The target is a bacterial polymer-forming cytoskeletal protein.

Target sequence: MWGNKKKVSKSINSLIGHETKIIGDMDFSGGLLVDGKIIGNVTANDDETAMITINEHGYIQGEIQIPNVIINGTVEGSIYTNNHIELAKNARIHGNVYYNIIEMANGAEVNGKLVHVTENDVPESLDSTVMPACLENPDKDPEN

Starting nanobody, numbered sequentially along the chain: EVQLVESGGGLVQAGGSLRLSCVASGIILEDETLAWYRQPPGNERDWVATIVEDYTVYADSVKGRFTVSRDNAKNTLYLQMNSLEPEDTATYYCWDLDKEIWGQGTLVTVSS

Modelled complex:
């Protein structure tokens, strides 16, 4: 009977403040709010409801593999989401966005490709060094 | 005075290789967060790779082809570029994220 939509974490469980810089790969669960700097790859391997919110001063240099993503800051690298991404007005993305559902506000900027993927095309791994053909970029960019 | 000076750019054929250097003076690079960026003609400056200590992270477009490294004895950051493509044509800059200092750039042209 339930028409269950995939639940999304509503609360912030972790906060990276404006004056914080994290170096290295990180894995989280629940809701993560980023208002500082992350140099590294960010995943939520054990939480299909996880959400990352990158606030206006938030900055990530690396890959994001998170089911639910809200961007209002800067990402240098690619974003892989198998559920939902929202690009708010201050979003600045330098890289590719692999999405299922996308919302994009006026003023958001993507300097890269927007590539639609579906939930049933999720590979065993979204690691950029091991990519299924269905997630490969069709243009001439080399595989990583 | 802190300076970062890139070198090693030039003209190379597609499929070729090139090694860029960034020599620092006035700082010791060993503990710095260091990056390579590139600016293709008529475009914005794009992130390429970052190194801090032994940790490295790369933009998707260069993974598997480019390697960032550092020689602490020479106070020098390197970018080894293999399997070059015309789309890699750009001015390459080194960047110290901690000091917020750019180098002057070195031009790489990849011909088909």
């Amino acid at each position: 009977m339930w028409g269950n939509k995939k639940k999304v974490s509503k609360s912030i469980n972790s906060l990276i403040g404006h004056e914080t810089k994290i170096i290295g790969d990180m894995d989280f669960s629940g809701g993560l709010l980023v208002d500082g700097k992350i140099i590294g790859n960010v995943t939520a391997n054990d939480d299909e409801t996880a959400m990352i919110t990158i606030n206006e001063h938030g900055y990530i240099q690396g890959e994001i593999q998170i089911p639910n993503v809200i961007i209002n800051g800067t990402v240098e690298g690619s974003i892989y989401t198998n559920n939902h991404i929202e690009l708010a007005k201050n979003a600045r993305i330098h890289g590719n966005v692999y999405y299922n559902i996308i919302e994009m506000a006026n003023g958001a900027e993507v300097n890269g490709k927007l590539v639609h993927v579906t939930e049933n095309d999720v590979p065993e791994s979204l690691d950029s060094t091991v990519m299924p053909a269905c997630l490969e970029n069709p243009d001439k960019d080399p595989e990583n | 005075e802190v300076q970062l000076v890139e070198s090693g750019g030039g003209l190379v054929q597609a499929g070729g290789s090139l090694r860029l250097s960034c020599v620092a003076s006035g700082i010791i690079l060993e503990d710095e967060t260091l990056a390579w960026y590139r600016q293709p003609p008529g475009n914005e400056r794009d992130w390429v790779a970052t190194i801090v200590e032994d940790y490295t992270v790369y933009a998707d477009s260069v993974k598997g082809r480019f390697t960032v490294s550092r020689d602490n004895a020479k106070n020098t950051l390197y970018l080894q570029m293999n399997s070059l493509e015309p789309e890699d044509t750009a001015t390459y800059y080194c960047w110290d994220l901690d000091k917020e200092i750019w180098g002057q750039g070195t031009l790489v042209t990849v011909s088909s």

All structures and binding outcomes here are computed predictions, with no measured affinities behind them.

What happens when the nanobody takes the swaps L34I+Y55F? Computed binding goes down. Binder Y55, in CDR2, lies against target I23, G24, D25 and G40 and hydrogen-bonds to D25. Phenylalanine keeps the ring but loses that bond, trading target D25 for I39. Binder position 34, in CDR1, makes no lasting contact either way. The missing hydroxyl may matter, but the swaps cannot be separated.

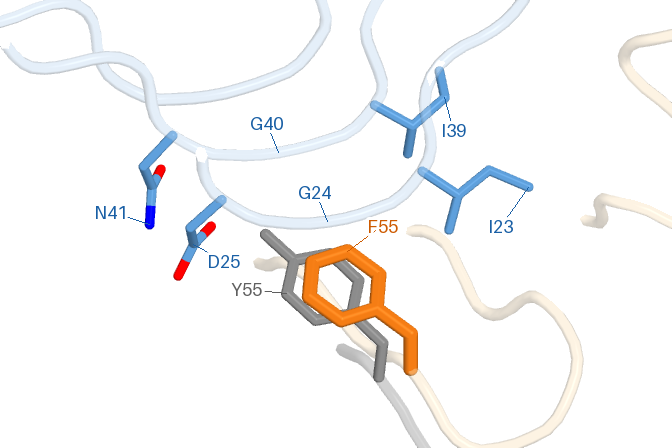
Y55F beside target I23, G24, D25 and G40, with the old side chain gray, the new one orange and target residues blue. Throughout, dashed lines are the polar contacts of just the one model drawn; a bond that most other predictions lack is treated as absent in the text.

How does Y55F+L97F fare? Computed binding holds about level, so the start remains the running best. Binder F55 again lacks the hydrogen bond, though it keeps all four neighbors. In CDR3, L97 only grazes target K37 and I39, whereas F97 rests against target I39 and Y59. That added contact may offset the lost bond.

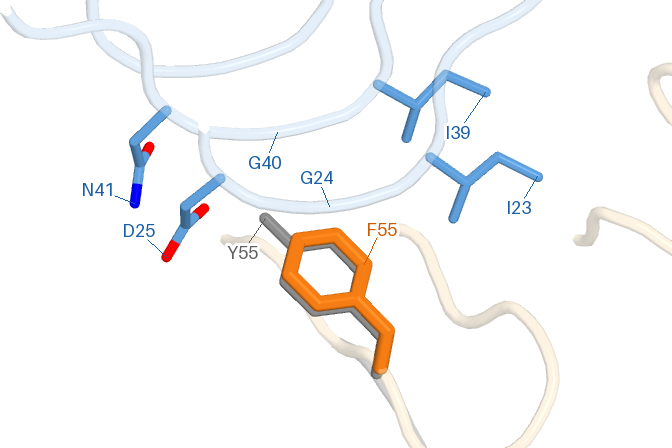
Y55F with target I23, G24, D25 and G40.

What about Y55R alone? Computed binding falls steeply, and the nanobody can no longer be placed reliably. Arginine could in principle pair with target D25, but the tyrosine it replaces also covers an isoleucine and two glycines. Glycines leave the backbone exposed, which probably suits a flat ring better than a flexible, charged chain.

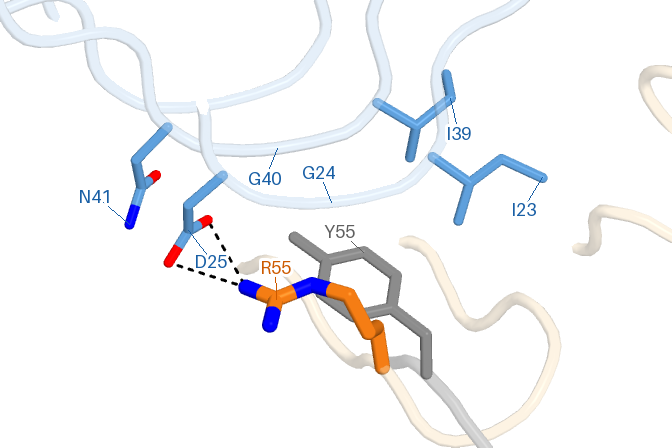
Y55R near target I23, D25 and G40.

And Y55T? Computed binding goes far down, with no dependable pose. Threonine has a hydroxyl, but is probably too short to reach target D25 or cover the surface from I23 to G40.

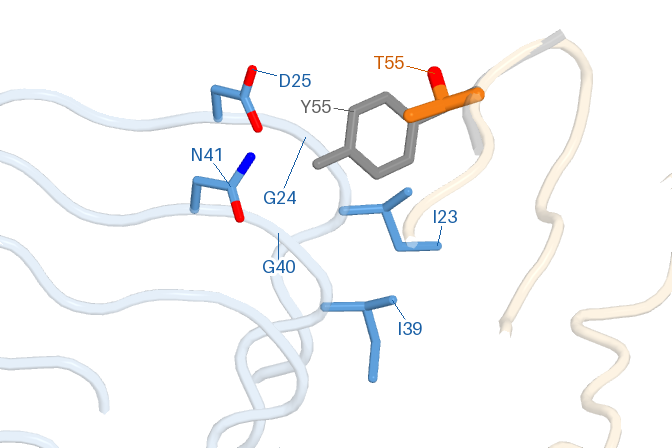
Y55T laid onto the earlier pose, near target I23, D25 and G40.

What does T50N+L97I do? It sends computed binding sharply down and leaves the pose uncertain. Binder T50, in CDR2, touches target I39 and hydrogen-bonds to target Q61, while L97 contributes little contact. Asparagine's different shape may spoil the fit at 50, though isoleucine could share responsibility.

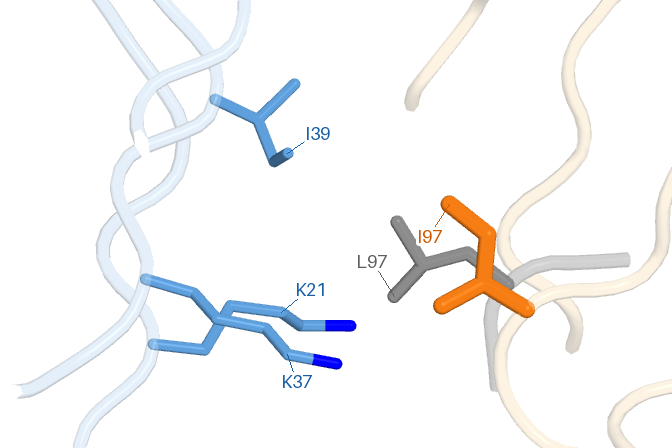
L97I laid onto the earlier pose, near target K21, K37 and I39.

How does the candidate with A59H compare? Computed binding goes up, and it becomes the running best. Binder A59, in CDR2, has no steady target contact, while histidine reaches the backbone of target H94 and forms a hydrogen bond. The longer side chain seems to engage unused surface, although the pose also shifts, so the bond may not explain everything.

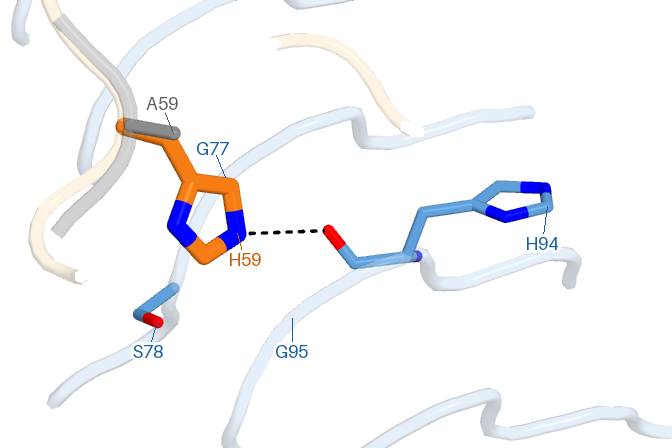
A59H with target G77, S78, H94 and G95.

With H59 carried forward, what comes of T50A? Computed binding drops heavily, and no convincing complex emerges. Alanine lacks both the hydroxyl that bonds to target Q61 and the bulk that meets target I39. This lone swap shows that the modelled interface depends on binder T50.

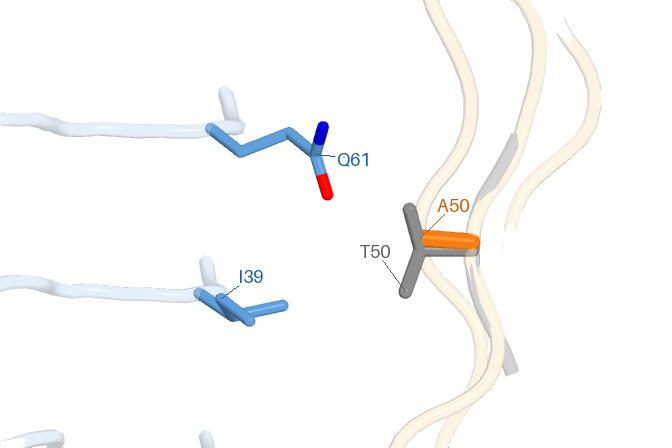
T50A laid onto the earlier pose, beside target I39 and Q61.

Where does Y55I+D98T lead? Computed binding ends far below the running best, without a trustworthy pose. Isoleucine is hydrophobic, but offers neither tyrosine's flat face nor its bond to target D25. In CDR3, threonine removes the charge behind binder D98's salt bridge with target K21. Either loss could contribute.

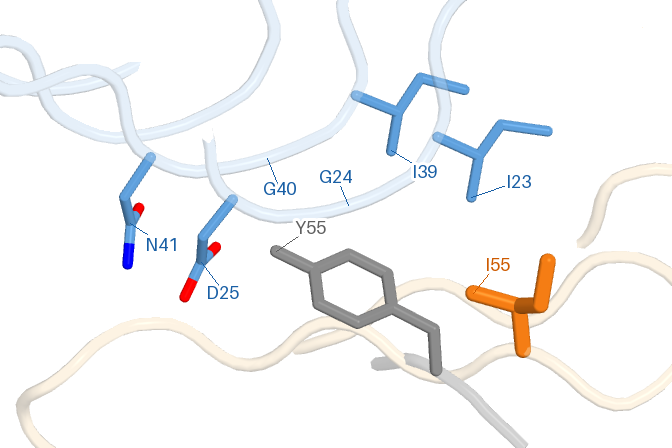
Y55I near target I23, D25 and G40.

What is the effect of T50N+L97K? Computed binding plunges, and the placement is again unreliable. The threonine that meets target I39 and Q61 is gone, and lysine adds positive charge where binder L97 brushes target K21, K37 and I39. Repulsion is plausible, but T50N, common to two large drops, may be enough.

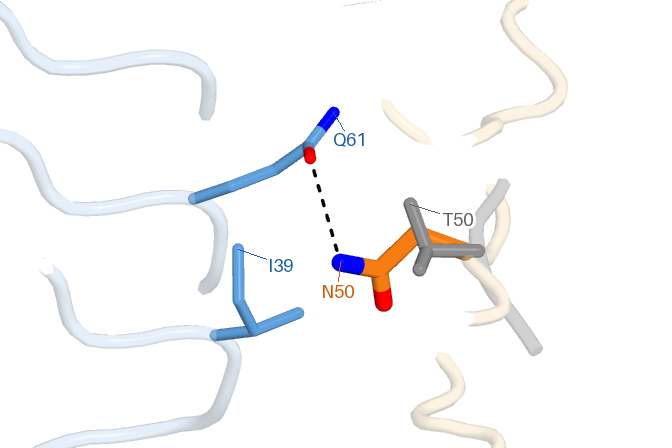
T50N beside target I39 and Q61.

How about Y55N+H59M? Computed binding goes down a long way, with no well-defined pose. Asparagine cannot supply a ring over target G24 and G40, and methionine cannot make histidine's side-chain bond to the target H94 backbone. Earlier results at binder 55 make asparagine the likelier cause.

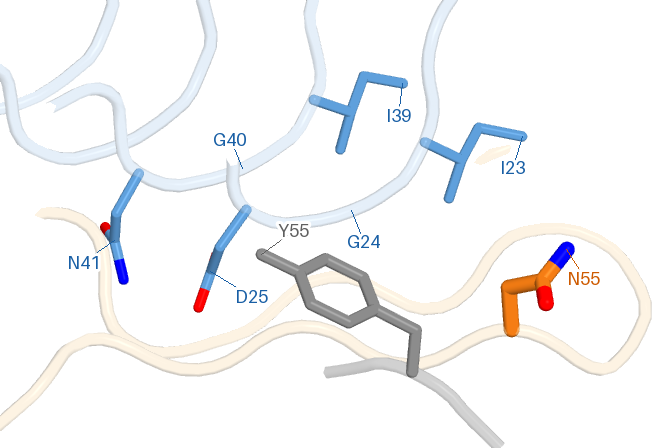
Y55N near target I23, D25 and G40.

What follows from H59L+D98W? Computed binding suffers a large drop. Binder L59 loses the bond to target H94 and only skims target G77. W98 spreads across target K21, K37 and I39 but gives up the salt bridge, and binder T33 loses its hydrogen bond to K21 too. Binder E44 gains a bond to target N111, and Y55 now reaches target I39. These additions apparently cannot make up for the lost polar contacts.

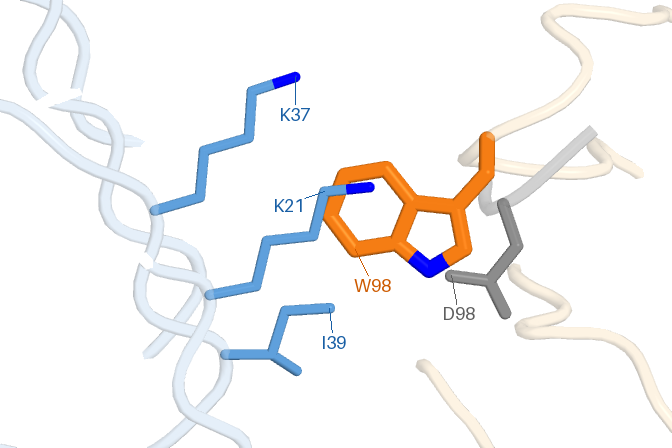
D98W with target K21, K37 and I39.

What does T33E+L97M bring? Computed binding rises, making this the running best. In CDR1, binder T33's hydrogen bond to target K21 becomes a salt bridge from E33, which also touches target I23. M97 settles against target I39, which leucine only grazed. A second acid beside the lysine and a snugger hydrophobic fit are both plausible gains, and neither is tested alone.

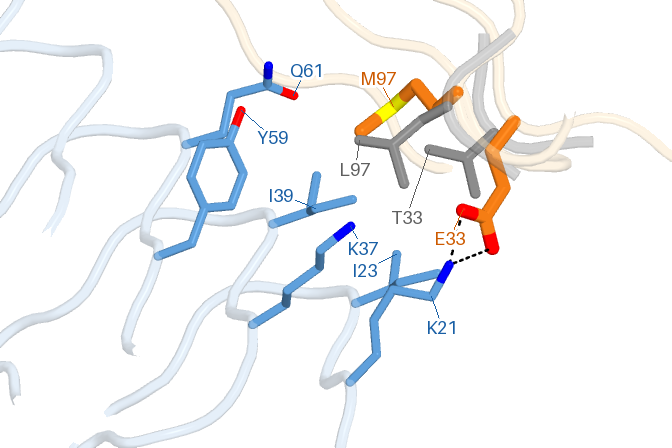
T33E and L97M with target K21, I23, K37 and I39.

With E33 and M97 in place, how does V57I+H59F do? Computed binding goes up, and the running best takes both CDR2 swaps. Binder I57 touches target G40, as valine does. F59 exchanges the bond to target H94 for contact with target G77 and G95, while binder T50 loses its contact with target I39. A ring against exposed glycine backbone may be worth more than the bond, though I57 could also help.

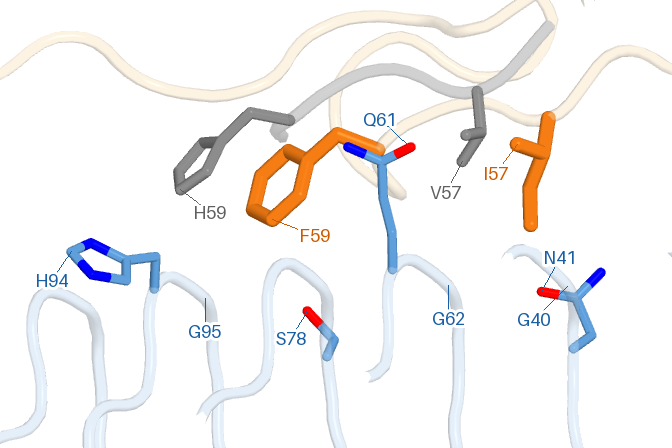
V57I and H59F with target G40, H94 and G95.

What happens with Y55W? Down goes computed binding, though the pose survives. Tryptophan covers target I23, G24, I39 and G40 but loses the contact and hydrogen bond with D25. An aromatic ring seems sufficient to hold the pose, with tyrosine's size and hydroxyl fitting better.

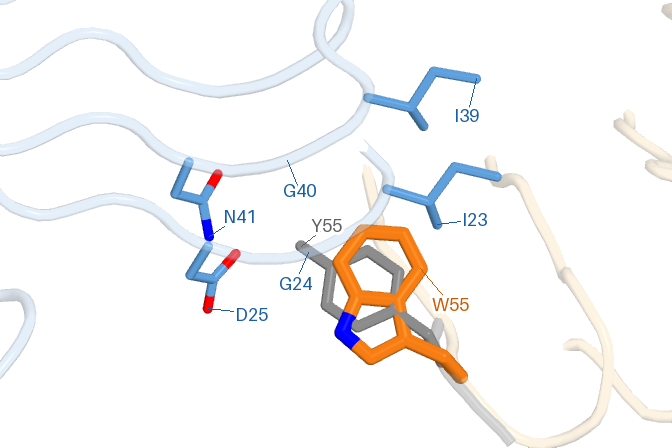
Y55W with target I23, G24, D25, I39 and G40.

How does F59L+D98S turn out? Computed binding declines. Binder L59 makes only glancing contact with target G77 and no longer covers G95, while S98 loses the salt bridge to target K21 and finds no steady partner. The drop is smaller than with H59L+D98W, perhaps because binder E33 now offers K21 another acid, or because serine is less disruptive than tryptophan.

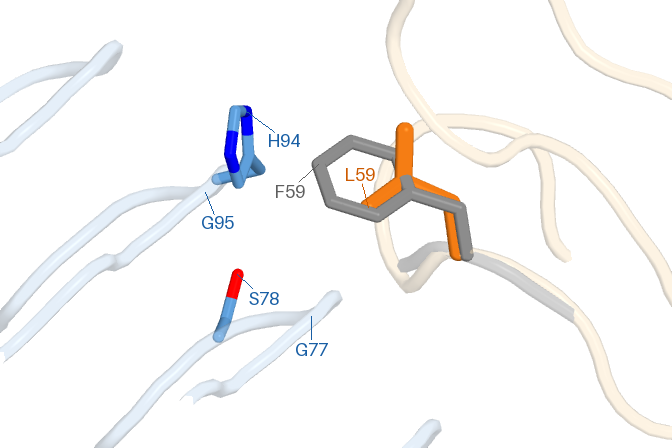
F59L near target G77, S78, H94 and G95.

What of E33Q+Y55P? Computed binding goes down steeply, leaving no credible pose. Glutamine removes the charge that pairs with target K21. Proline removes the aromatic ring and its bond to target D25, and may also distort CDR2. Their separate effects are unknown.

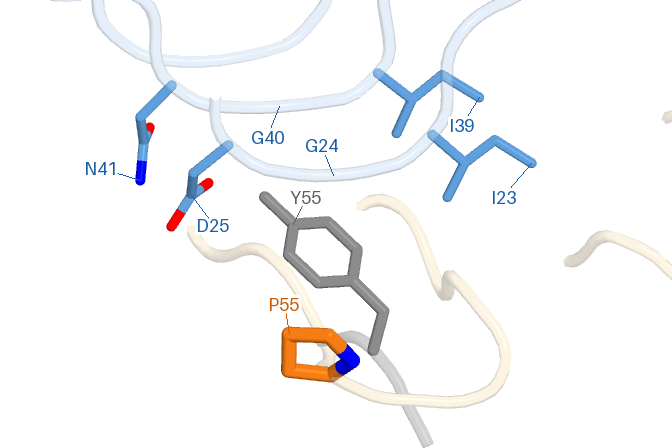
Y55P laid onto the earlier pose, near target I23, D25 and G40.

And Y55S+F59Q? Computed binding is far lower, and the nanobody's position is uncertain. Small or flexible polar side chains replace two rings, one over target G24 and G40 and the other over target G77 and G95. Serine may suffice to explain this, since every non-aromatic residue tried at binder 55 comes with a large drop.

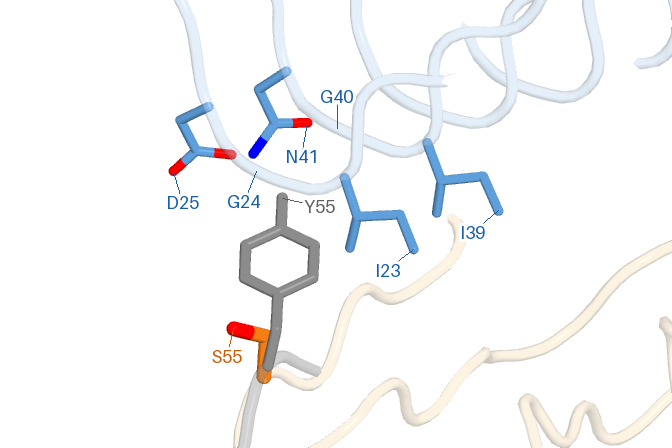
Y55S laid onto the earlier pose, near target I23, D25 and G40.

The best design overall carries T33E+V57I+A59F+L97M. Its computed binding is far above the start, and its interface is predicted with confidence.

Final sequence: EVQLVESGGGLVQAGGSLRLSCVASGIILEDEELAWYRQPPGNERDWVATIVEDYTIYFDSVKGRFTVSRDNAKNTLYLQMNSLEPEDTATYYCWDMDKEIWGQGTLVTVSS

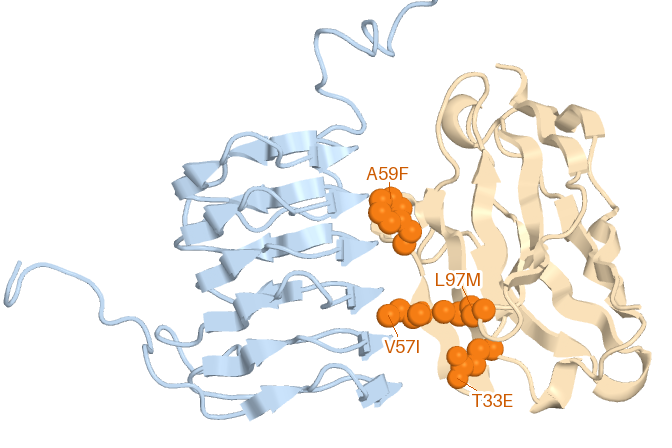
The final complex, with the target pale blue, the binder pale orange and side chains that differ from the start as orange spheres.

For this target, the predictions favor rings over its glycine-rich patches and acids around its K21. Binder 55 does best as tyrosine, covering target I23, G24 and G40 and bonding to D25. Binder 50 should stay threonine, bonded to target Q61. At binder 59, histidine improves on alanine, and phenylalanine over target G77 and G95 appears better still. Binder E33 and D98 both pair with target K21, while hydrophobic V52, I57 and M97 meet target I23, G40 and I39, respectively. Support for the residues at 33, 57, 97 and 98, and for F59, comes only from paired swaps.

The framework also carries the modelled interface, though these positions are never varied. Binder Y37 bonds to target Q61 and E76, and W47 lies across target Q61, G62, E76 and G77. Binder D60 bonds to target S78 and Y80, despite sitting near the like-charged target E63.

Above all, the predictions argue against a non-aromatic residue at binder 55 or replacing T50 with alanine or asparagine. Less firmly, they disfavor leucine at binder 59 and removing either acid beside target K21.